The binder, an antibody Fv, covers a patch of ClpS, the ATP-dependent Clp protease adapter protein from Rhodobacterales. Helices and loops form most of this surface, mixing hydrophobic side chains with acidic and polar ones. Every structure and binding outcome here is computed, not measured.

Target sequence: MALPLGNTRSMLSNVTLMADRKDNDDNDVGVALDVKPKTKRPPLYKVMILNDDFTPMEFVVMVLERFFGMSHAQSFELMLTVHKKGLAVVGVYSHEIAETKVAQVMDFAQRHQHPLQCTMEKE

Starting design: VH: QVQLVQSGGGLVQPGGSLRVSCAASGFTFSDYYMDWVRQAPGKGFEWVGRSRSKREGYTTEYAASVRGRFTISRHTSEDLLYLELNTVKTEDTAVYFCARLPPGNGGSGFHHGIFDIWGQGTMVTVSS VL: DIQMTQSPSSVSASVGDRVIITCRASQGIAEFLAWYQQKPGRAPRLLIYDASKLQSGVPSRFSGRGSGTEFTLTINSLQPEDFATYYCQQTVSSPPTFGGGTKVEIK

Predicted structure:
Amino acid sequence: MALPLGNTRSMLSNVTLMADRKDNDDNDVGVALDVKPKTKRPPLYKVMILNDDFTPMEFVVMVLERFFGMSHAQSFELMLTVHKKGLAVVGVYSHEIAETKVAQVMDFAQRHQHPLQCTMEKE
Amino acid sequence: QVQLVQSGGGLVQPGGSLRVSCAASGFTFSDYYMDWVRQAPGKGFEWVGRSRSKREGYTTEYAASVRGRFTISRHTSEDLLYLELNTVKTEDTAVYFCARLPPGNGGSGFHHGIFDIWGQGTMVTVSS
Amino acid sequence: DIQMTQSPSSVSASVGDRVIITCRASQGIAEFLAWYQQKPGRAPRLLIYDASKLQSGVPSRFSGRGSGTEFTLTINSLQPEDFATYYCQQTVSSPPTFGGGTKVEIK
């Protein structure tokens, strides 16, 4: 499989901001009170790919395209970052999505007998 | 010392078959990808195909121009790489080289396709 | 497939000259480019890998540079034994693809 080259690295995740709670509330009960929406951001998890000496470059690019929805250019740039820096964050997700991504990559690499490692940690 | 010694080849008629062999020595054959690359007389190089390492079950990959006609295999206990050319065409006339690809290119990270050792080449002539 | 284009197709030069050979990739390949030397009737010999890394046993008069789509091989002081054809190859994707070659002739 041929692996075309990537350009500028771009890593985006779809994170929906929840409404923030503000400390200042206004109302008409004779005292100016701010109503602050209560918000809690769900914990997010970084998913990372680690370097090794045996996994083919083209396999890493394919993993990034297939499981992380990256363009070829983005996938190539991220593979290059892992290759040179030892690891890279490939996305930031909710706990459940991060676990799914890690499991998908690890299972796929194992079926193809590559030692590629994918892990997650709290952001 | 690391070397690749080729044998086989010769004259074959269009539609015919022959086998080219590549004997490896001086390294752990099963750890390396092994490729075939050909060079038509007076021309540059064209990649033919790949046998991956034991880690990947010796799976193979072929150039579009030869897929379905050529077969790459290994005799793993004898450290031999084979190329079987079937249903040959005149455009298959070339010197065929086997070549070795090191894993991670000496620890530099992910594997990529450098040919660090080449066999001496075997001429295959397809002529009626 | 990534197309590799070399220039010039041939060059005639004198012993001691500096020779520069150019290779262009049809898309970005970072530094994943190799250079090979092939003498008539012989197998190719790896000179340079990863655009600029000198293979063991290759004389230091050979050097490479480049990244992305543009690459050069330089022979800094041409010797009589450097008469050969030189090929670039992108090493990053399948199928591996080669430049058309540059024949260096010694005057």

HC and LC mark the binder's heavy and light chains, each numbered sequentially; residues without either label belong to the target. Each mutant is built on and compared with the baseline, the best design so far.

## Mutant 1

Problem. HC E56, in CDR-H2, rests against H114, and the backbone of LC S94, in CDR-L3, hydrogen-bonds to E58. What does HC E56→Y + LC S94→L do?

Solution. The mutant underperforms badly in silico and has no reliable pose. Both edits put bulkier, more hydrophobic groups beside polar target residues, but their effects cannot be separated.

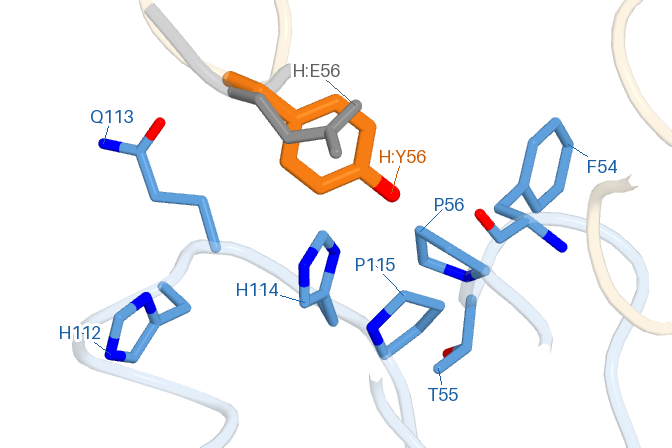
HC E56→Y overlaid on the baseline pose near Q113, H114 and P115, with the old side chain gray, the new one orange and target residues blue. Throughout, dashed lines are the polar contacts of just the one model drawn; the text follows the consensus of the predictions, so the two can differ.

## Mutant 2

Problem. HC G107, in CDR-H3, makes no lasting target contact. How does HC G107→Y fare?

Solution. Predicted binding is much weaker, and no dependable pose emerges. The loop may need glycine's flexibility or small size here.

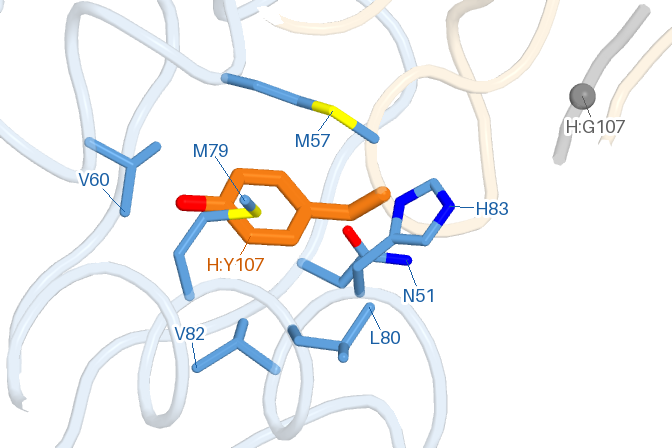
HC G107→Y overlaid on the baseline pose near M57, M79 and H83.

## Mutant 3

Problem. HC H112, in CDR-H3, lies against M57. What follows from HC H112→R?

Solution. The mutant outperforms the baseline in silico and replaces it. Arginine keeps the M57 contact, and HC R55 now reaches P115. Arginine's long aliphatic stem may suit methionine, though the contacts do not clearly explain the gain.

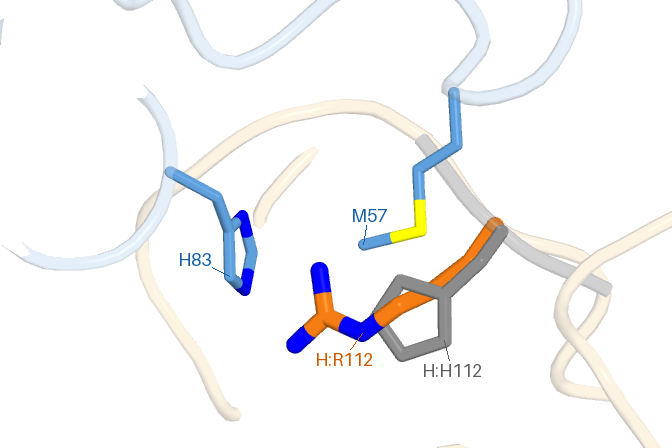
HC H112→R with target M57 and H83.

## Mutant 4

Problem. HC E56 now leans on both Q113 and H114. What is the effect of HC E56→L?

Solution. This mutant is predicted to bind far more weakly. Leucine touches the same residues, but neighboring HC G57 loses its backbone hydrogen bond to Q113. Glutamate probably suits this polar edge better and helps position the loop.

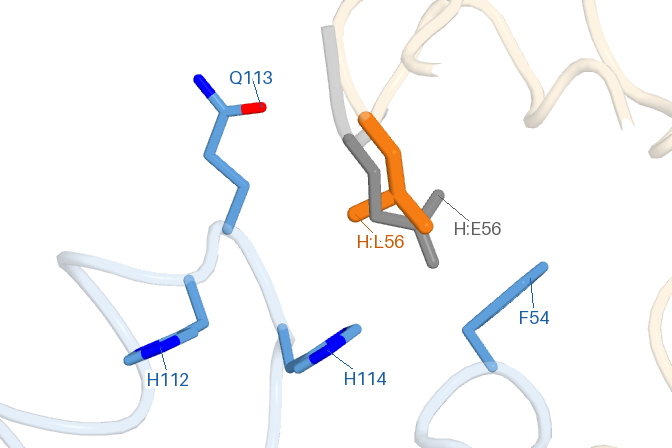
HC E56→L with target F54, Q113 and H114.

## Mutant 5

Problem. HC P103, in CDR-H3, sits against F54, while LC Q27, in CDR-L1, grazes H72. How does HC P103→L + LC Q27→H compare?

Solution. It underperforms in silico. Leucine still meets F54, the histidine finds no stable partner, and HC R55 leaves P115. Losing proline's rigidity could loosen the loop, but either edit may be responsible.

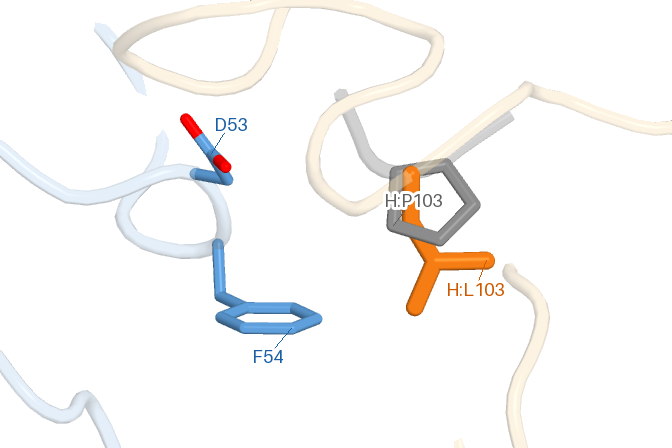
HC P103→L with target D53 and F54.

## Mutant 6

Problem. HC F110, in CDR-H3, nestles among N51, D52, T55, M57, V60, M79, V82, H83 and L116, with backbone hydrogen bonds to N51, D52 and H83. What happens with HC F110→Y?

Solution. Predicted binding weakens sharply. The pose shifts, leaving tyrosine only brushing D53. HC R50 and HC R52 form salt bridges with E58, and HC R55 hydrogen-bonds to the Q113 backbone. These do not make up for the vacated pocket and the lost contacts of HC R55 with P115, HC G57 with Q113 and LC A30 with F76. The largely hydrophobic pocket probably cannot accommodate the added hydroxyl.

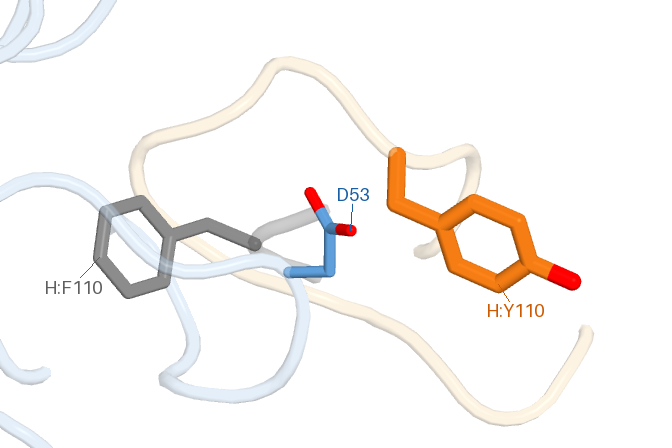
HC F110→Y with target D53, the old binder overlaid on the new pose.

## Mutant 7

Problem. HC E56 contacts Q113 and H114, and HC P103 contacts F54. What does HC E56→L + HC P103→L give?

Solution. The pair underperforms by a wide margin in silico, with no trustworthy pose. HC E56→L was costly alone, so this says little about the proline.

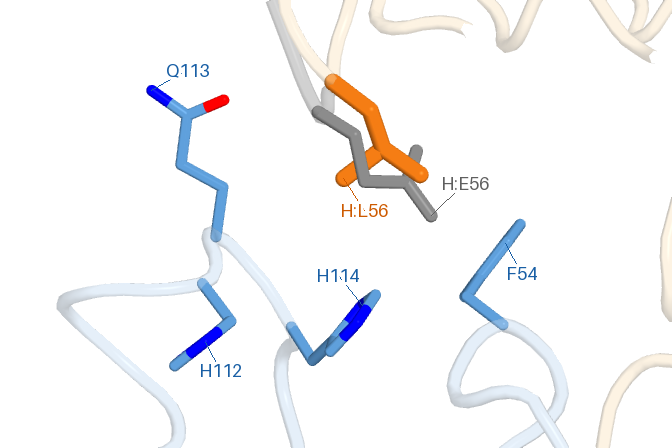
HC E56→L with target H112, Q113 and H114.

## Mutant 8

Problem. HC R55, in CDR-H2, lies against F54 and P115. How does HC R55→K perform?

Solution. The mutant is predicted to bind more weakly. Lysine keeps both contacts, while HC E61 comes close to the like-charged E58. That repulsion may contribute, and arginine's flat guanidinium group may suit the target's rings better than an amine does.

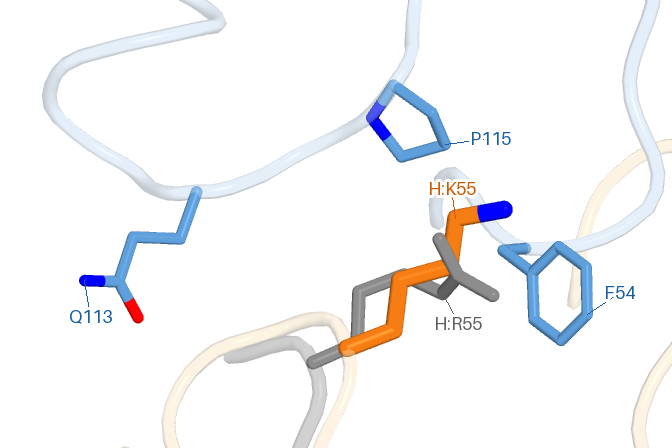
HC R55→K with target F54, Q113 and P115.

## Mutant 9

Problem. With HC R55 still on F54 and P115, what does HC R55→W do?

Solution. In silico, it underperforms severely. Tryptophan loses both contacts and only skims Q113. Taken with the lysine result, this suggests the site prefers a flat group on a long, flexible stem.

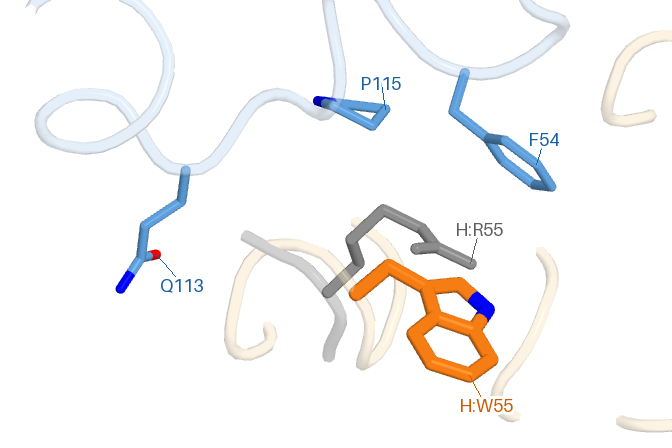
HC R55→W with target F54, Q113 and P115.

## Mutant 10

Problem. HC G113, in CDR-H3, has no consistent target contact. What comes of HC G113→Y?

Solution. Tighter binding is predicted, and this becomes the baseline. Tyrosine packs against P56 and E58 and hydrogen-bonds to E58, and LC S94 gains a hydrogen bond to that glutamate too. The ring likely covers unused surface while the hydroxyl finds a partner, outweighing the lost contact of HC R55 with P115 and the approach of HC E61 to E58.

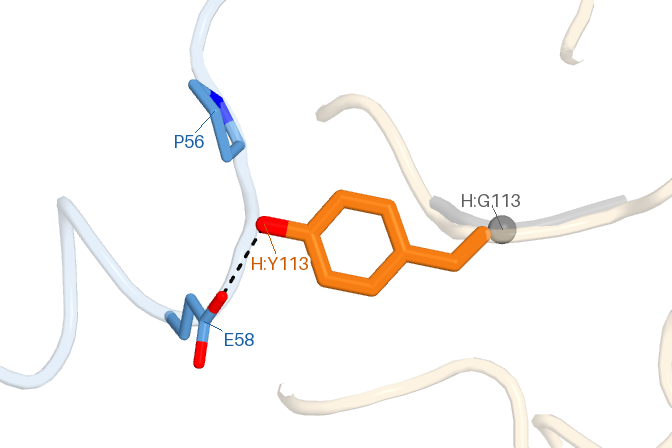
HC G113→Y with target P56 and E58.

## Mutant 11

Problem. The backbone of HC G107 now hydrogen-bonds to D53, and HC F110 fills its pocket. How does HC G107→Y + HC F110→Y fare?

Solution. The mutant is predicted to bind much more weakly, and its pose is uncertain. Each edit was damaging alone, and combining them on this baseline brings no rescue.

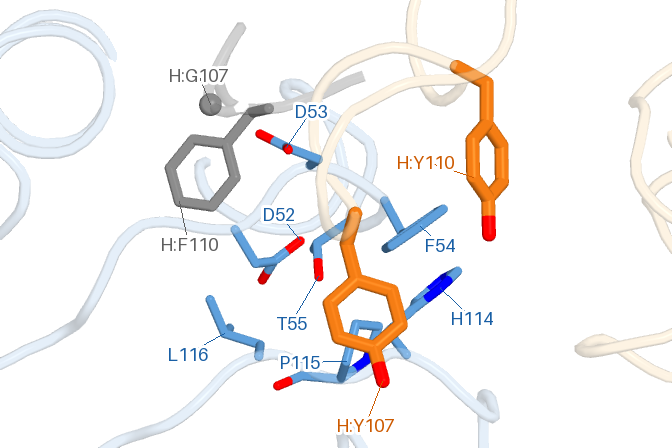
HC G107→Y + HC F110→Y overlaid on the baseline pose near D52, D53, F54 and L116.

## Mutant 12

Problem. HC N105, in CDR-H3, just brushes D53, and LC S93, in CDR-L3, rests on E58. What is the result of HC N105→G + LC S93→K?

Solution. Together they outperform the baseline in silico, and both are carried forward. Glycine makes no persistent contact and lysine only grazes E58, so the contacts do not explain the gain. Glycine might ease a turn, or lysine might complement the nearby negative charge; neither edit is tested alone.

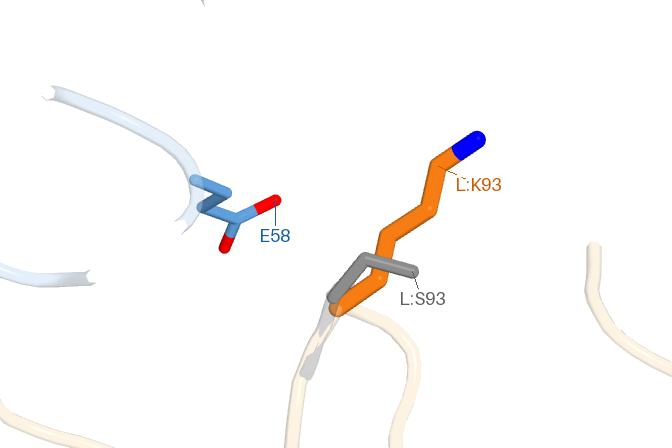
LC S93→K with target E58.

## Mutant 13

Problem. HC G107 now lightly touches D53, and LC V92, in CDR-L3, packs against M57 and F76. What does HC G107→E + LC V92→I do?

Solution. Predicted binding falls steeply, and no convincing pose is found. Glutamate could be repelled by D53, but the earlier tyrosine result suggests that losing the glycine may be enough. Isoleucine's own effect remains unknown.

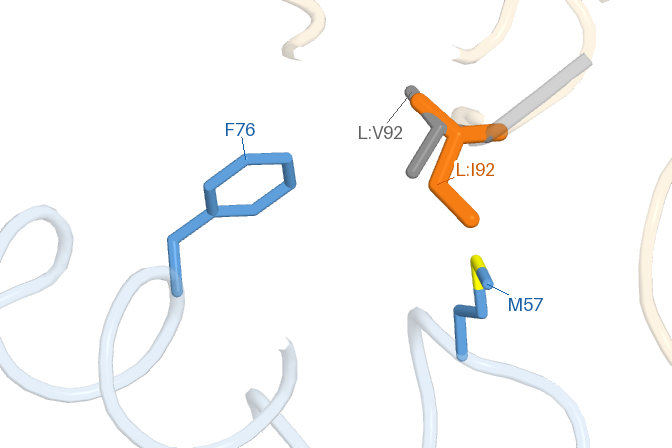
LC V92→I overlaid on the baseline pose near M57 and F76.

## Mutant 14

Problem. LC G28, in CDR-L1, makes glancing contact with F76. How does LC G28→N compare?

Solution. It performs about the same in silico, so the baseline stays. Asparagine packs against F76, but a polar amide probably gains little from that hydrophobic ring.

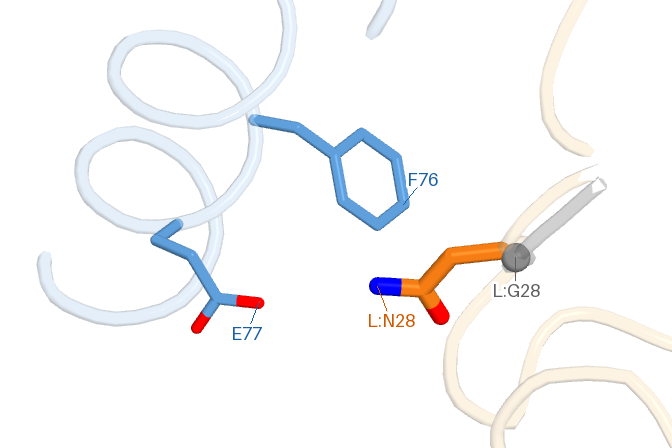
LC G28→N with target F76 and E77.

## What the target wants

The best design is mutant 12, which carries HC N105→G + HC H112→R + HC G113→Y + LC S93→K. It has a confidently modelled interface and is predicted to bind far more tightly than the starting design.

Final design: VH: QVQLVQSGGGLVQPGGSLRVSCAASGFTFSDYYMDWVRQAPGKGFEWVGRSRSKREGYTTEYAASVRGRFTISRHTSEDLLYLELNTVKTEDTAVYFCARLPPGGGGSGFHRYIFDIWGQGTMVTVSS VL: DIQMTQSPSSVSASVGDRVIITCRASQGIAEFLAWYQQKPGRAPRLLIYDASKLQSGVPSRFSGRGSGTEFTLTINSLQPEDFATYYCQQTVKSPPTFGGGTKVEIK

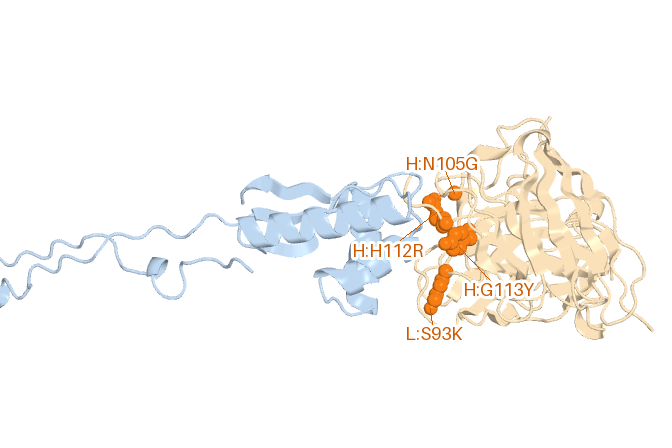
The whole final complex, with the target pale blue, the binder pale orange and side chains that differ from the start as orange spheres.

The predictions favor phenylalanine at HC 110, in the pocket lined by M57, V60, M79, V82 and L116. Around it, backbone hydrogen bonds from HC G104, G109, F110 and H111 fasten CDR-H3 to the target's N51 to M57 stretch. Arginine is preferred at HC 112, against M57, and tyrosine at HC 113, where it hydrogen-bonds to E58. In CDR-H2, they favor arginine at HC 55 against F54 and glutamate at HC 56 beside H114, with HC G57 bonded to Q113. HC G105 and LC K93 are supported only as a pair.

On the light chain, LC A30, F32 and V92 together cover M57, F76 and L80, LC E31 forms a salt bridge with K84, and LC S94 bonds to E58, though none is varied alone.

The predictions argue against a hydroxyl on the HC 110 ring, bulk in place of HC G107, a hydrophobic replacement for HC E56, and lysine or tryptophan at HC 55. More tentatively, they favor leaving HC P103 as it is.